Engineering a nanobody against a Bacteroides DUF4248 protein

The target was a DUF4248 domain-containing protein from Bacteroides, possibly just one domain of the full protein.

Target sequence: MENHCIEEPFVIRSYSKSELAHLYNPDMPIVPAMRKMRYWISRNPDLHKAMYQAAESPGDHRYTRRQVRLIVNTLGEP

The binder was a nanobody, numbered here sequentially along its chain rather than by an antibody scheme.

Starting nanobody sequence: DVQLQESGGGLVQAGGSLRLSCAASGSIFSLDQIGWWRQAPGKEREFVARIRRSGSIRLADSVKGRFTISIDSAENTLALQMNRLKPEDTAVYYCFALSSGAYWGQGTQVTVSS

This is the structural model for those sequences.
């Protein structure tokens, strides 16, 4: 029987923080998943610094497309 | 910390095959994901394939049907079987793992000549 675990391609675009956290950790509740995203970002100071160079802020509820590209280039595709 | 070591790169003619391996310092089954990215000259690094801890696989559209990603549990290695290689597949291939942080290998060169 063939394995049906092949996932669809990931698209670089803006995502809510909860959406992206879920994509990286789909088997985890949203709050822990978001905490893990923050942990991964904090472990990469250059990523953290780059993410907040423009109009983006840590308080935003979404990552911009630019931020998503930075995250993916550092943490891999979800 | 996870140490990753790629091997298996080289020169191959178009239509040929290569098998890349990536050895990990700890159990591959403890990682959130492990996979392959590549970077061609003058281009940004691009996703190739990854396996999640759950076993689900994502492949880039450009390699579907030609590349197969797998884990050899006995050897604790990640493999990328690359078939029907094209000159466009020429790149440095990087092993990547996500766990407590993001970990990248040093890369292995794959060159496909026509």

The site on the target combined helical residues, including Y24, K36, W40, R43 and L75, with loop segments at C5 to F10 and G76 to P78. The nanobody's CDR2 lay along the N-terminal segment, CDR3 faced the helices, and CDR1 and the framework added further contacts. Each variant was made from the best design so far, called the template, and compared with it. All structures and outcomes here were computed with a structural model, and although plausible, they have not been checked by experiment.

The first edit, S100->A in CDR3, came out level with the template in the prediction. Serine only grazed the target's Y39, W40 and R43, and alanine did the same. The hydroxyl apparently contributed little, and the template stayed as it was.

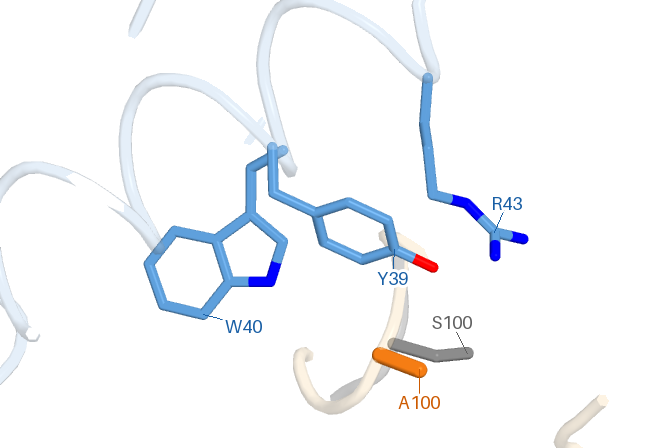
S100->A beside target Y39, W40 and R43, with the old side chain gray, the new one orange and target residues blue. These views use one predicted model apiece and draw its polar contacts as dashes; some don't hold up in repeat predictions, and the text doesn't count them.

With R50->L in CDR2, the variant came out behind. Arginine had formed a salt bridge with target E7 and a hydrogen bond to the backbone of target P78. A leucine side chain can do neither, and the model could not place this variant with confidence.

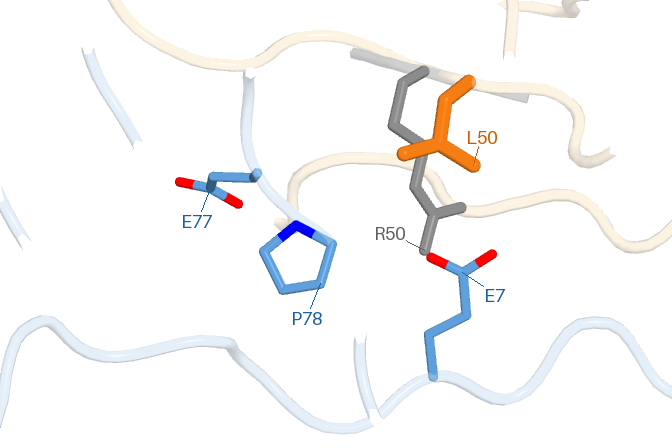
R50->L with target E7, E77 and P78.

S56->D, also in CDR2, fell behind in the prediction. Serine had packed against target C5 and E7 and hydrogen-bonded to E7. Aspartate still touched E7 but put one negative charge near another, probably causing repulsion. Binder W37 also lost its packing on target V72, and binder R52 its bond to the target's Y24 backbone.

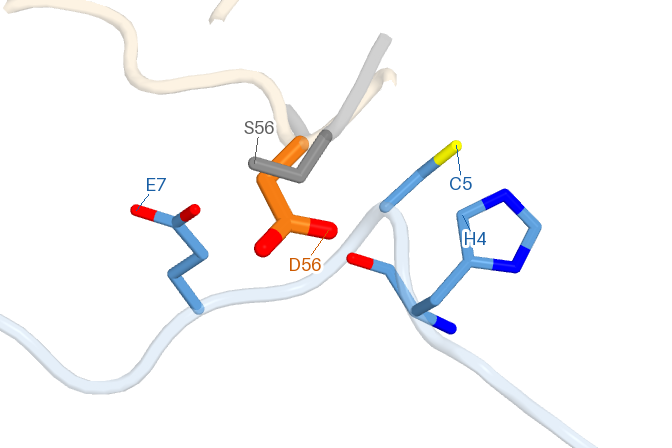
S56->D with target H4, C5 and E7.

R50->A came out far behind. Alanine removed the CDR2 side chain that had linked target E7 to the P78 backbone, and no reliable pose emerged. Since a small replacement fared poorly too, crowding alone was unlikely to explain the leucine result.

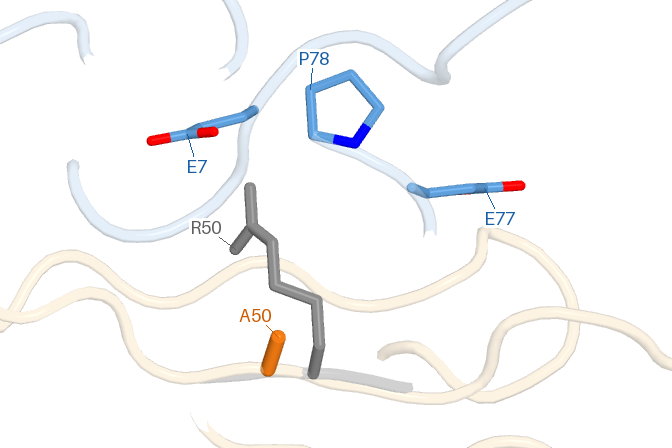
R50->A with target E7, E77 and P78.

The edit F96->T, at the base of CDR3, came out ahead in the prediction. Phenylalanine had packed on target L75 and G76, whereas threonine made no lasting contact. However, binder A102 now packed on target T74, and framework W104 hydrogen-bonded to the T74 backbone. Removing the ring may have let these neighbors settle closer. This variant became the template.

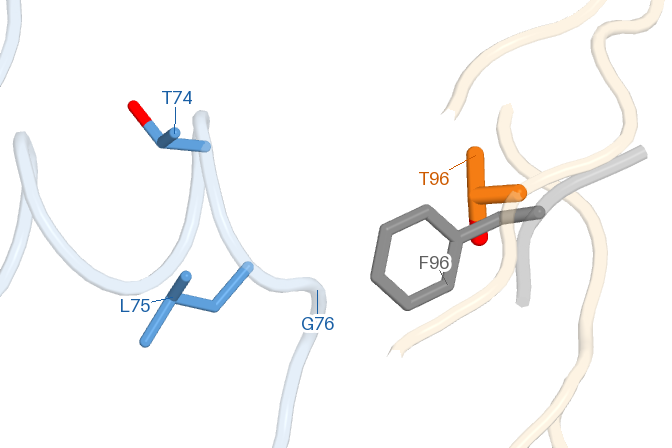
F96->T with target T74, L75 and G76.

S56->Y left the design behind the new template. Tyrosine packed on target C5 and E7 but lost serine's hydrogen bond to E7. Aspartate had lost it too, suggesting that this CDR2 position was best served by a short hydroxyl group within reach of the carboxylate.

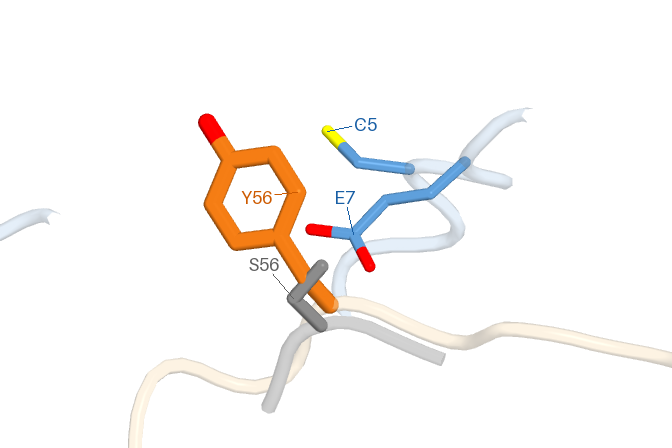
S56->Y with target C5 and E7.

The prediction put R50->Y far behind, with no dependable placement on the target. Tyrosine can donate a hydrogen bond, but it lacks the charge and flexible reach with which arginine engaged target E7 and P78. Those properties were probably what all the replacements at this CDR2 position had been missing.

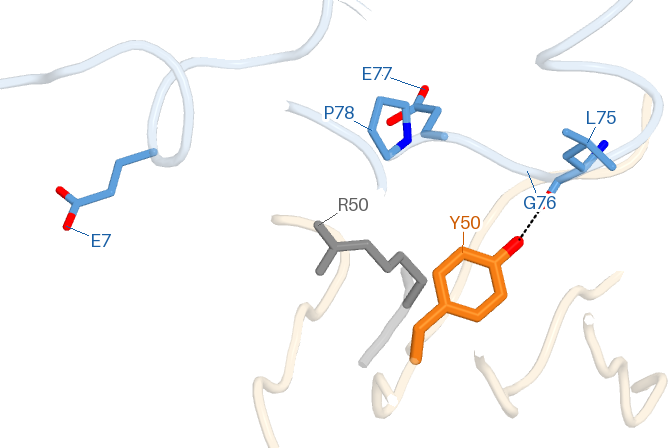
R50->Y with target E7 and L75 to P78.

A102->Q in CDR3 also finished far behind. Glutamine packed on target T74 and L75, as alanine had, but the bond from binder W104 to the T74 backbone disappeared. The longer side chain may have held this part of the nanobody away from the helix.

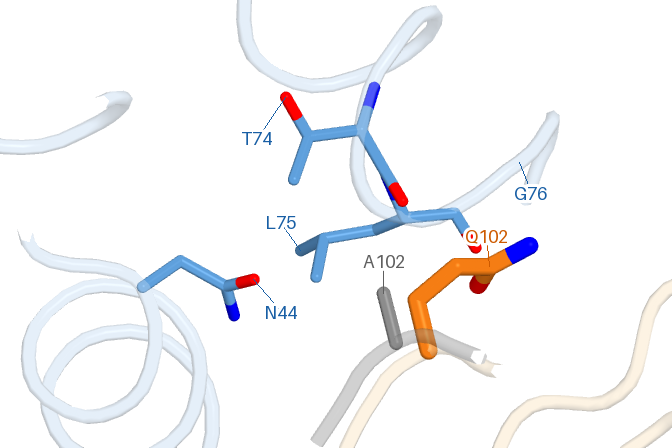
A102->Q with target N44, T74, L75 and G76.

In CDR1, Q33->R came out about even. Arginine kept glutamine's hydrogen bond to the target's E77 backbone, added one to the L75 backbone and packed on G76, while binder R58 gained packing on target P9. Against this, binder D32 lost its packing on target W40, and binder A102 on target T74. Gains and losses seemed to cancel, so the edit was not kept.

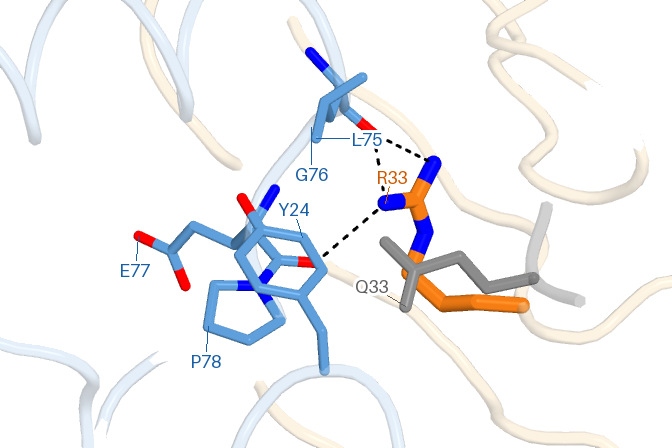
Q33->R with target Y24 and L75 to P78.

L98->F put the variant far behind in the prediction. This CDR3 leucine had nestled among target Y24, W40 and L75, a hydrophobic cluster. Phenylalanine is also hydrophobic, yet its pose was uncertain, perhaps because the larger, flat ring did not fit the space.

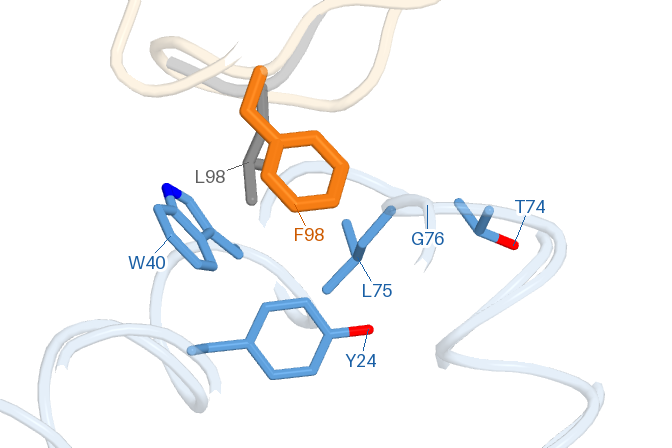
L98->F with target Y24, W40, T74, L75 and G76.

R52->K in CDR2 came out ahead. Lysine preserved the hydrogen bonds to the backbone of target L23 and Y24 and the packing on P26, but gave up arginine's salt bridge with E7. The contacts did not explain the gain, though they suggested that this salt bridge was dispensable. K52 joined T96 in the template.

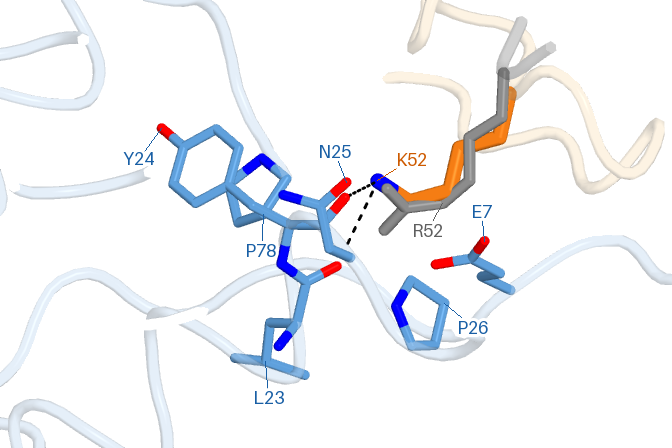
R52->K with target E7, L23 to P26, and P78.

With S100->G, the design dropped far behind. In the current template, the backbone of this CDR3 serine hydrogen-bonded to target R43, whereas glycine merely brushed Y39, W40 and R43. Alanine had been tolerated earlier, so the likelier cause was glycine's extra backbone flexibility rather than the missing hydroxyl.

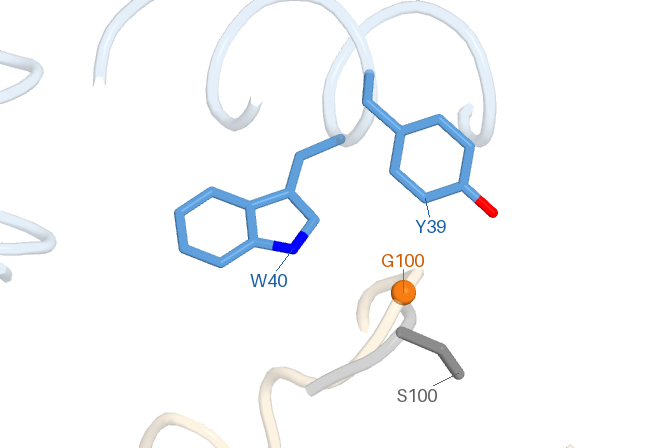
S100->G with target Y39 and W40.

At the neighboring CDR3 position, G101->N came out far ahead in the prediction. Glycine had scarcely reached target W40. Asparagine packed on target R43 and hydrogen-bonded to N44, giving this polar patch a suitable amide partner, and it may also have steadied the loop. The edit was carried into the template.

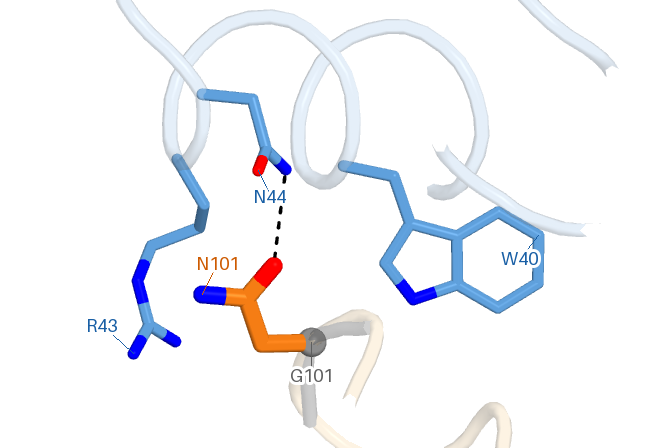
G101->N with target W40, R43 and N44.

L98->V landed far behind, and the model found no convincing pose. Valine is shorter than leucine and branches closer to the backbone, so it probably could not fill the space among target Y24, W40 and L75. Hydrophobicity alone appeared insufficient there.

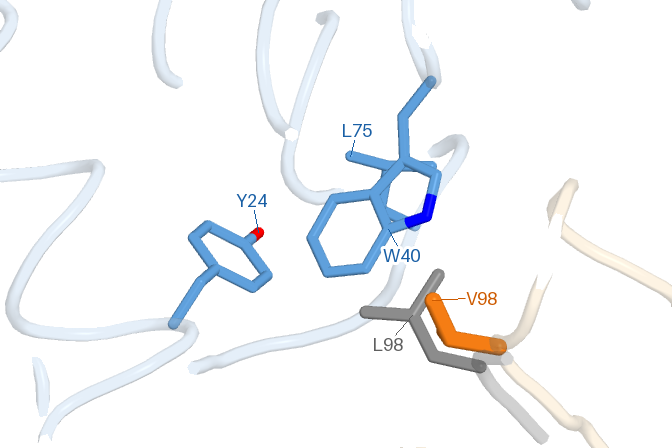
L98->V with target Y24, W40 and L75.

S99->P in CDR3 likewise came out far behind, without a trustworthy pose. The serine's backbone had hydrogen-bonded to target W40. Proline has no backbone NH and restricts the shape of a loop, and either feature could have disrupted that arrangement.

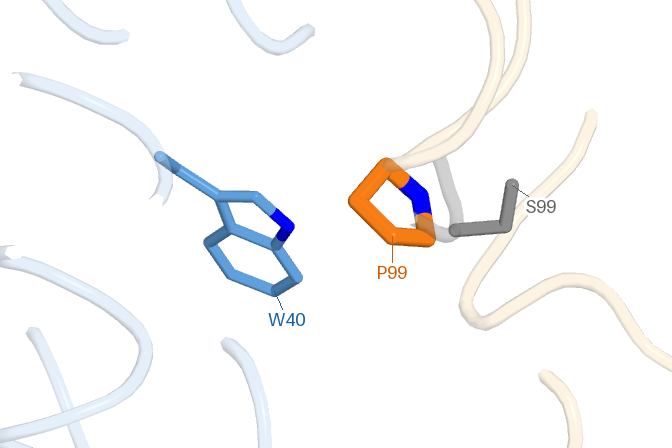
S99->P laid onto the earlier design's pose, with target W40.

L98->F was tried again, now with K52 and N101 present, and remained far behind in the prediction. Leucine's packing on target Y24, W40 and L75 once more gave way to an uncertain pose. Improvements elsewhere had not made up for the apparent mismatch in shape.

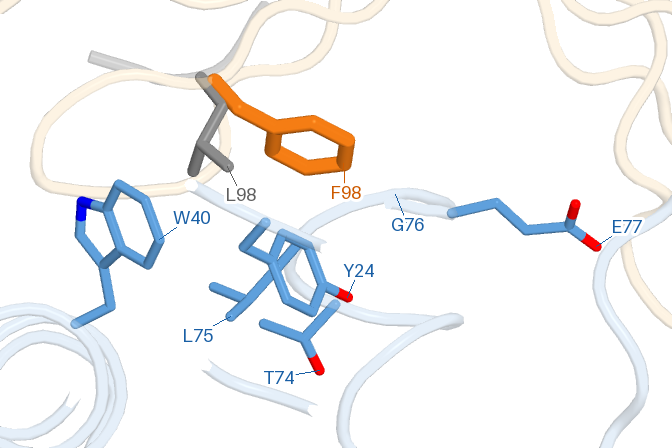
L98->F laid onto the earlier design's pose, with target Y24, W40 and T74 to E77.

Q33->R, repeated on this template, came out neither ahead nor behind. Arginine exchanged glutamine's bond to the target's E77 backbone for one to the Y24 backbone, and packed on Y24 and P78. Binder K52 lost its bonds to target L23 and Y24, and binder D32 its salt bridge with target K36. The long side chain seemed to redistribute contacts without net benefit, and glutamine stayed.

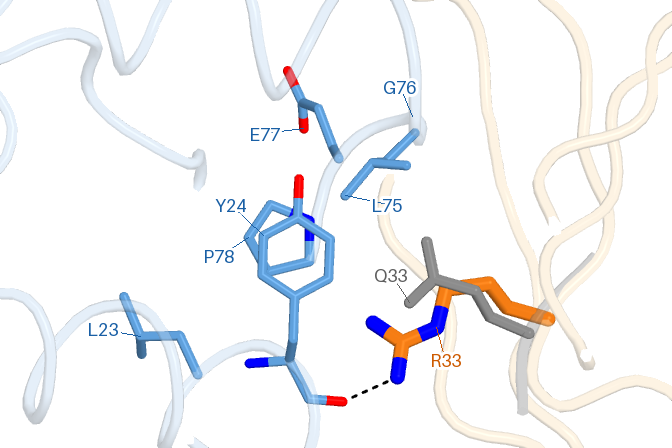
Q33->R with target L23, Y24 and L75 to P78.

The prediction placed R58->N, in CDR2, far behind. Arginine had lain against target E7, P9 and F10 and hydrogen-bonded to the P78 backbone, while asparagine only skimmed E7, F10 and E77. Binder R50 gained packing on target P78, but binder S56 lost its packing on target E7, and binder I57 lost both its backbone bond to target C5 and its packing on I6. The shorter side chain probably loosened CDR2's hold on the N-terminal segment.

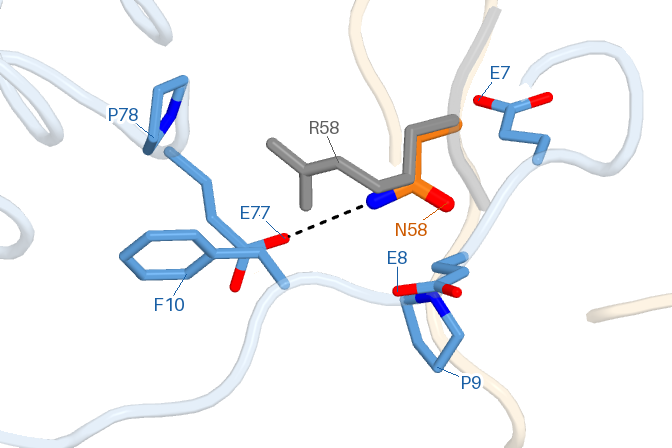
R58->N with target E7 to F10, E77 and P78.

K52->H came out roughly level with the template. Histidine kept the hydrogen bond to the target's Y24 backbone and the packing on P26, losing the bond to L23. This CDR2 position appeared to accept different hydrogen-bond donors, and lysine was retained.

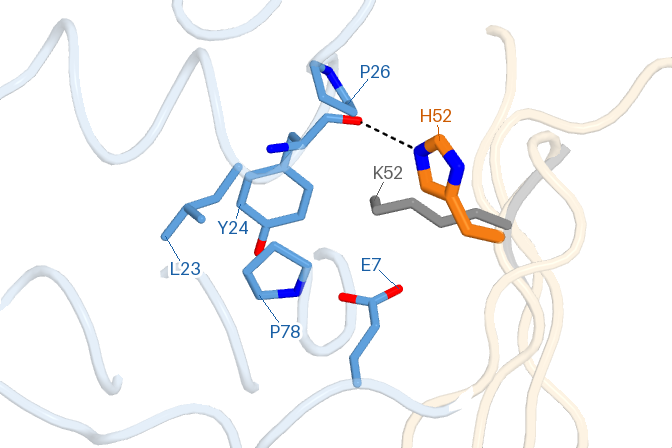
K52->H with target E7, L23, Y24, P26 and P78.

The best design overall carried F96->T, R52->K and G101->N. It came out far ahead of the starting nanobody in the prediction, with a confidently modelled interface.

Final nanobody sequence: DVQLQESGGGLVQAGGSLRLSCAASGSIFSLDQIGWWRQAPGKEREFVARIKRSGSIRLADSVKGRFTISIDSAENTLALQMNRLKPEDTAVYYCTALSSNAYWGQGTQVTVSS

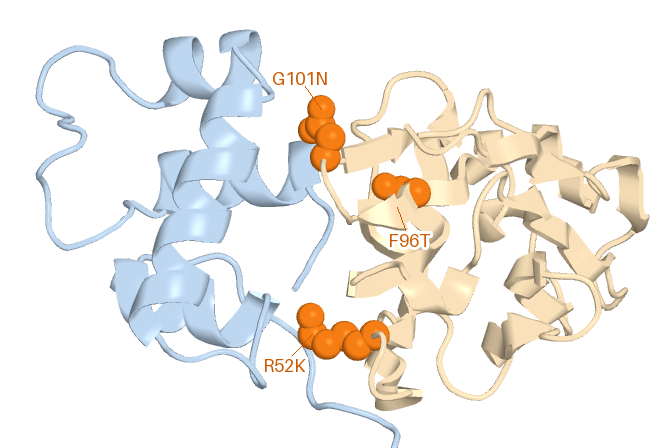
The final complex, with the target pale blue, the binder pale orange and side chains that differ from the start as orange spheres.

Against this target, the predictions favored an interface anchored by both CDR2 and CDR3. In CDR2, they favored arginine at binder position 50 to link target E7 and P78, serine at 56 to hydrogen-bond to E7, and arginine at 58 to lie along the N-terminal segment, which binder I57 held through its backbone. Binder position 52 suited a donor to the target's Y24 backbone, with lysine or histidine preferred to arginine.

In CDR3, the predictions favored leucine at binder position 98 for the target's Y24, W40 and L75 cluster, and asparagine at 101 for target R43 and N44. Modest side chains, threonine at binder position 96 and alanine at 102, seemed to let binder W104 reach the target's T74 backbone. The changes to avoid, on these predictions, were replacing binder R50, shortening R58, putting a negative charge or a ring at 56, resizing L98, lengthening A102, and placing proline at 99 or glycine at 100.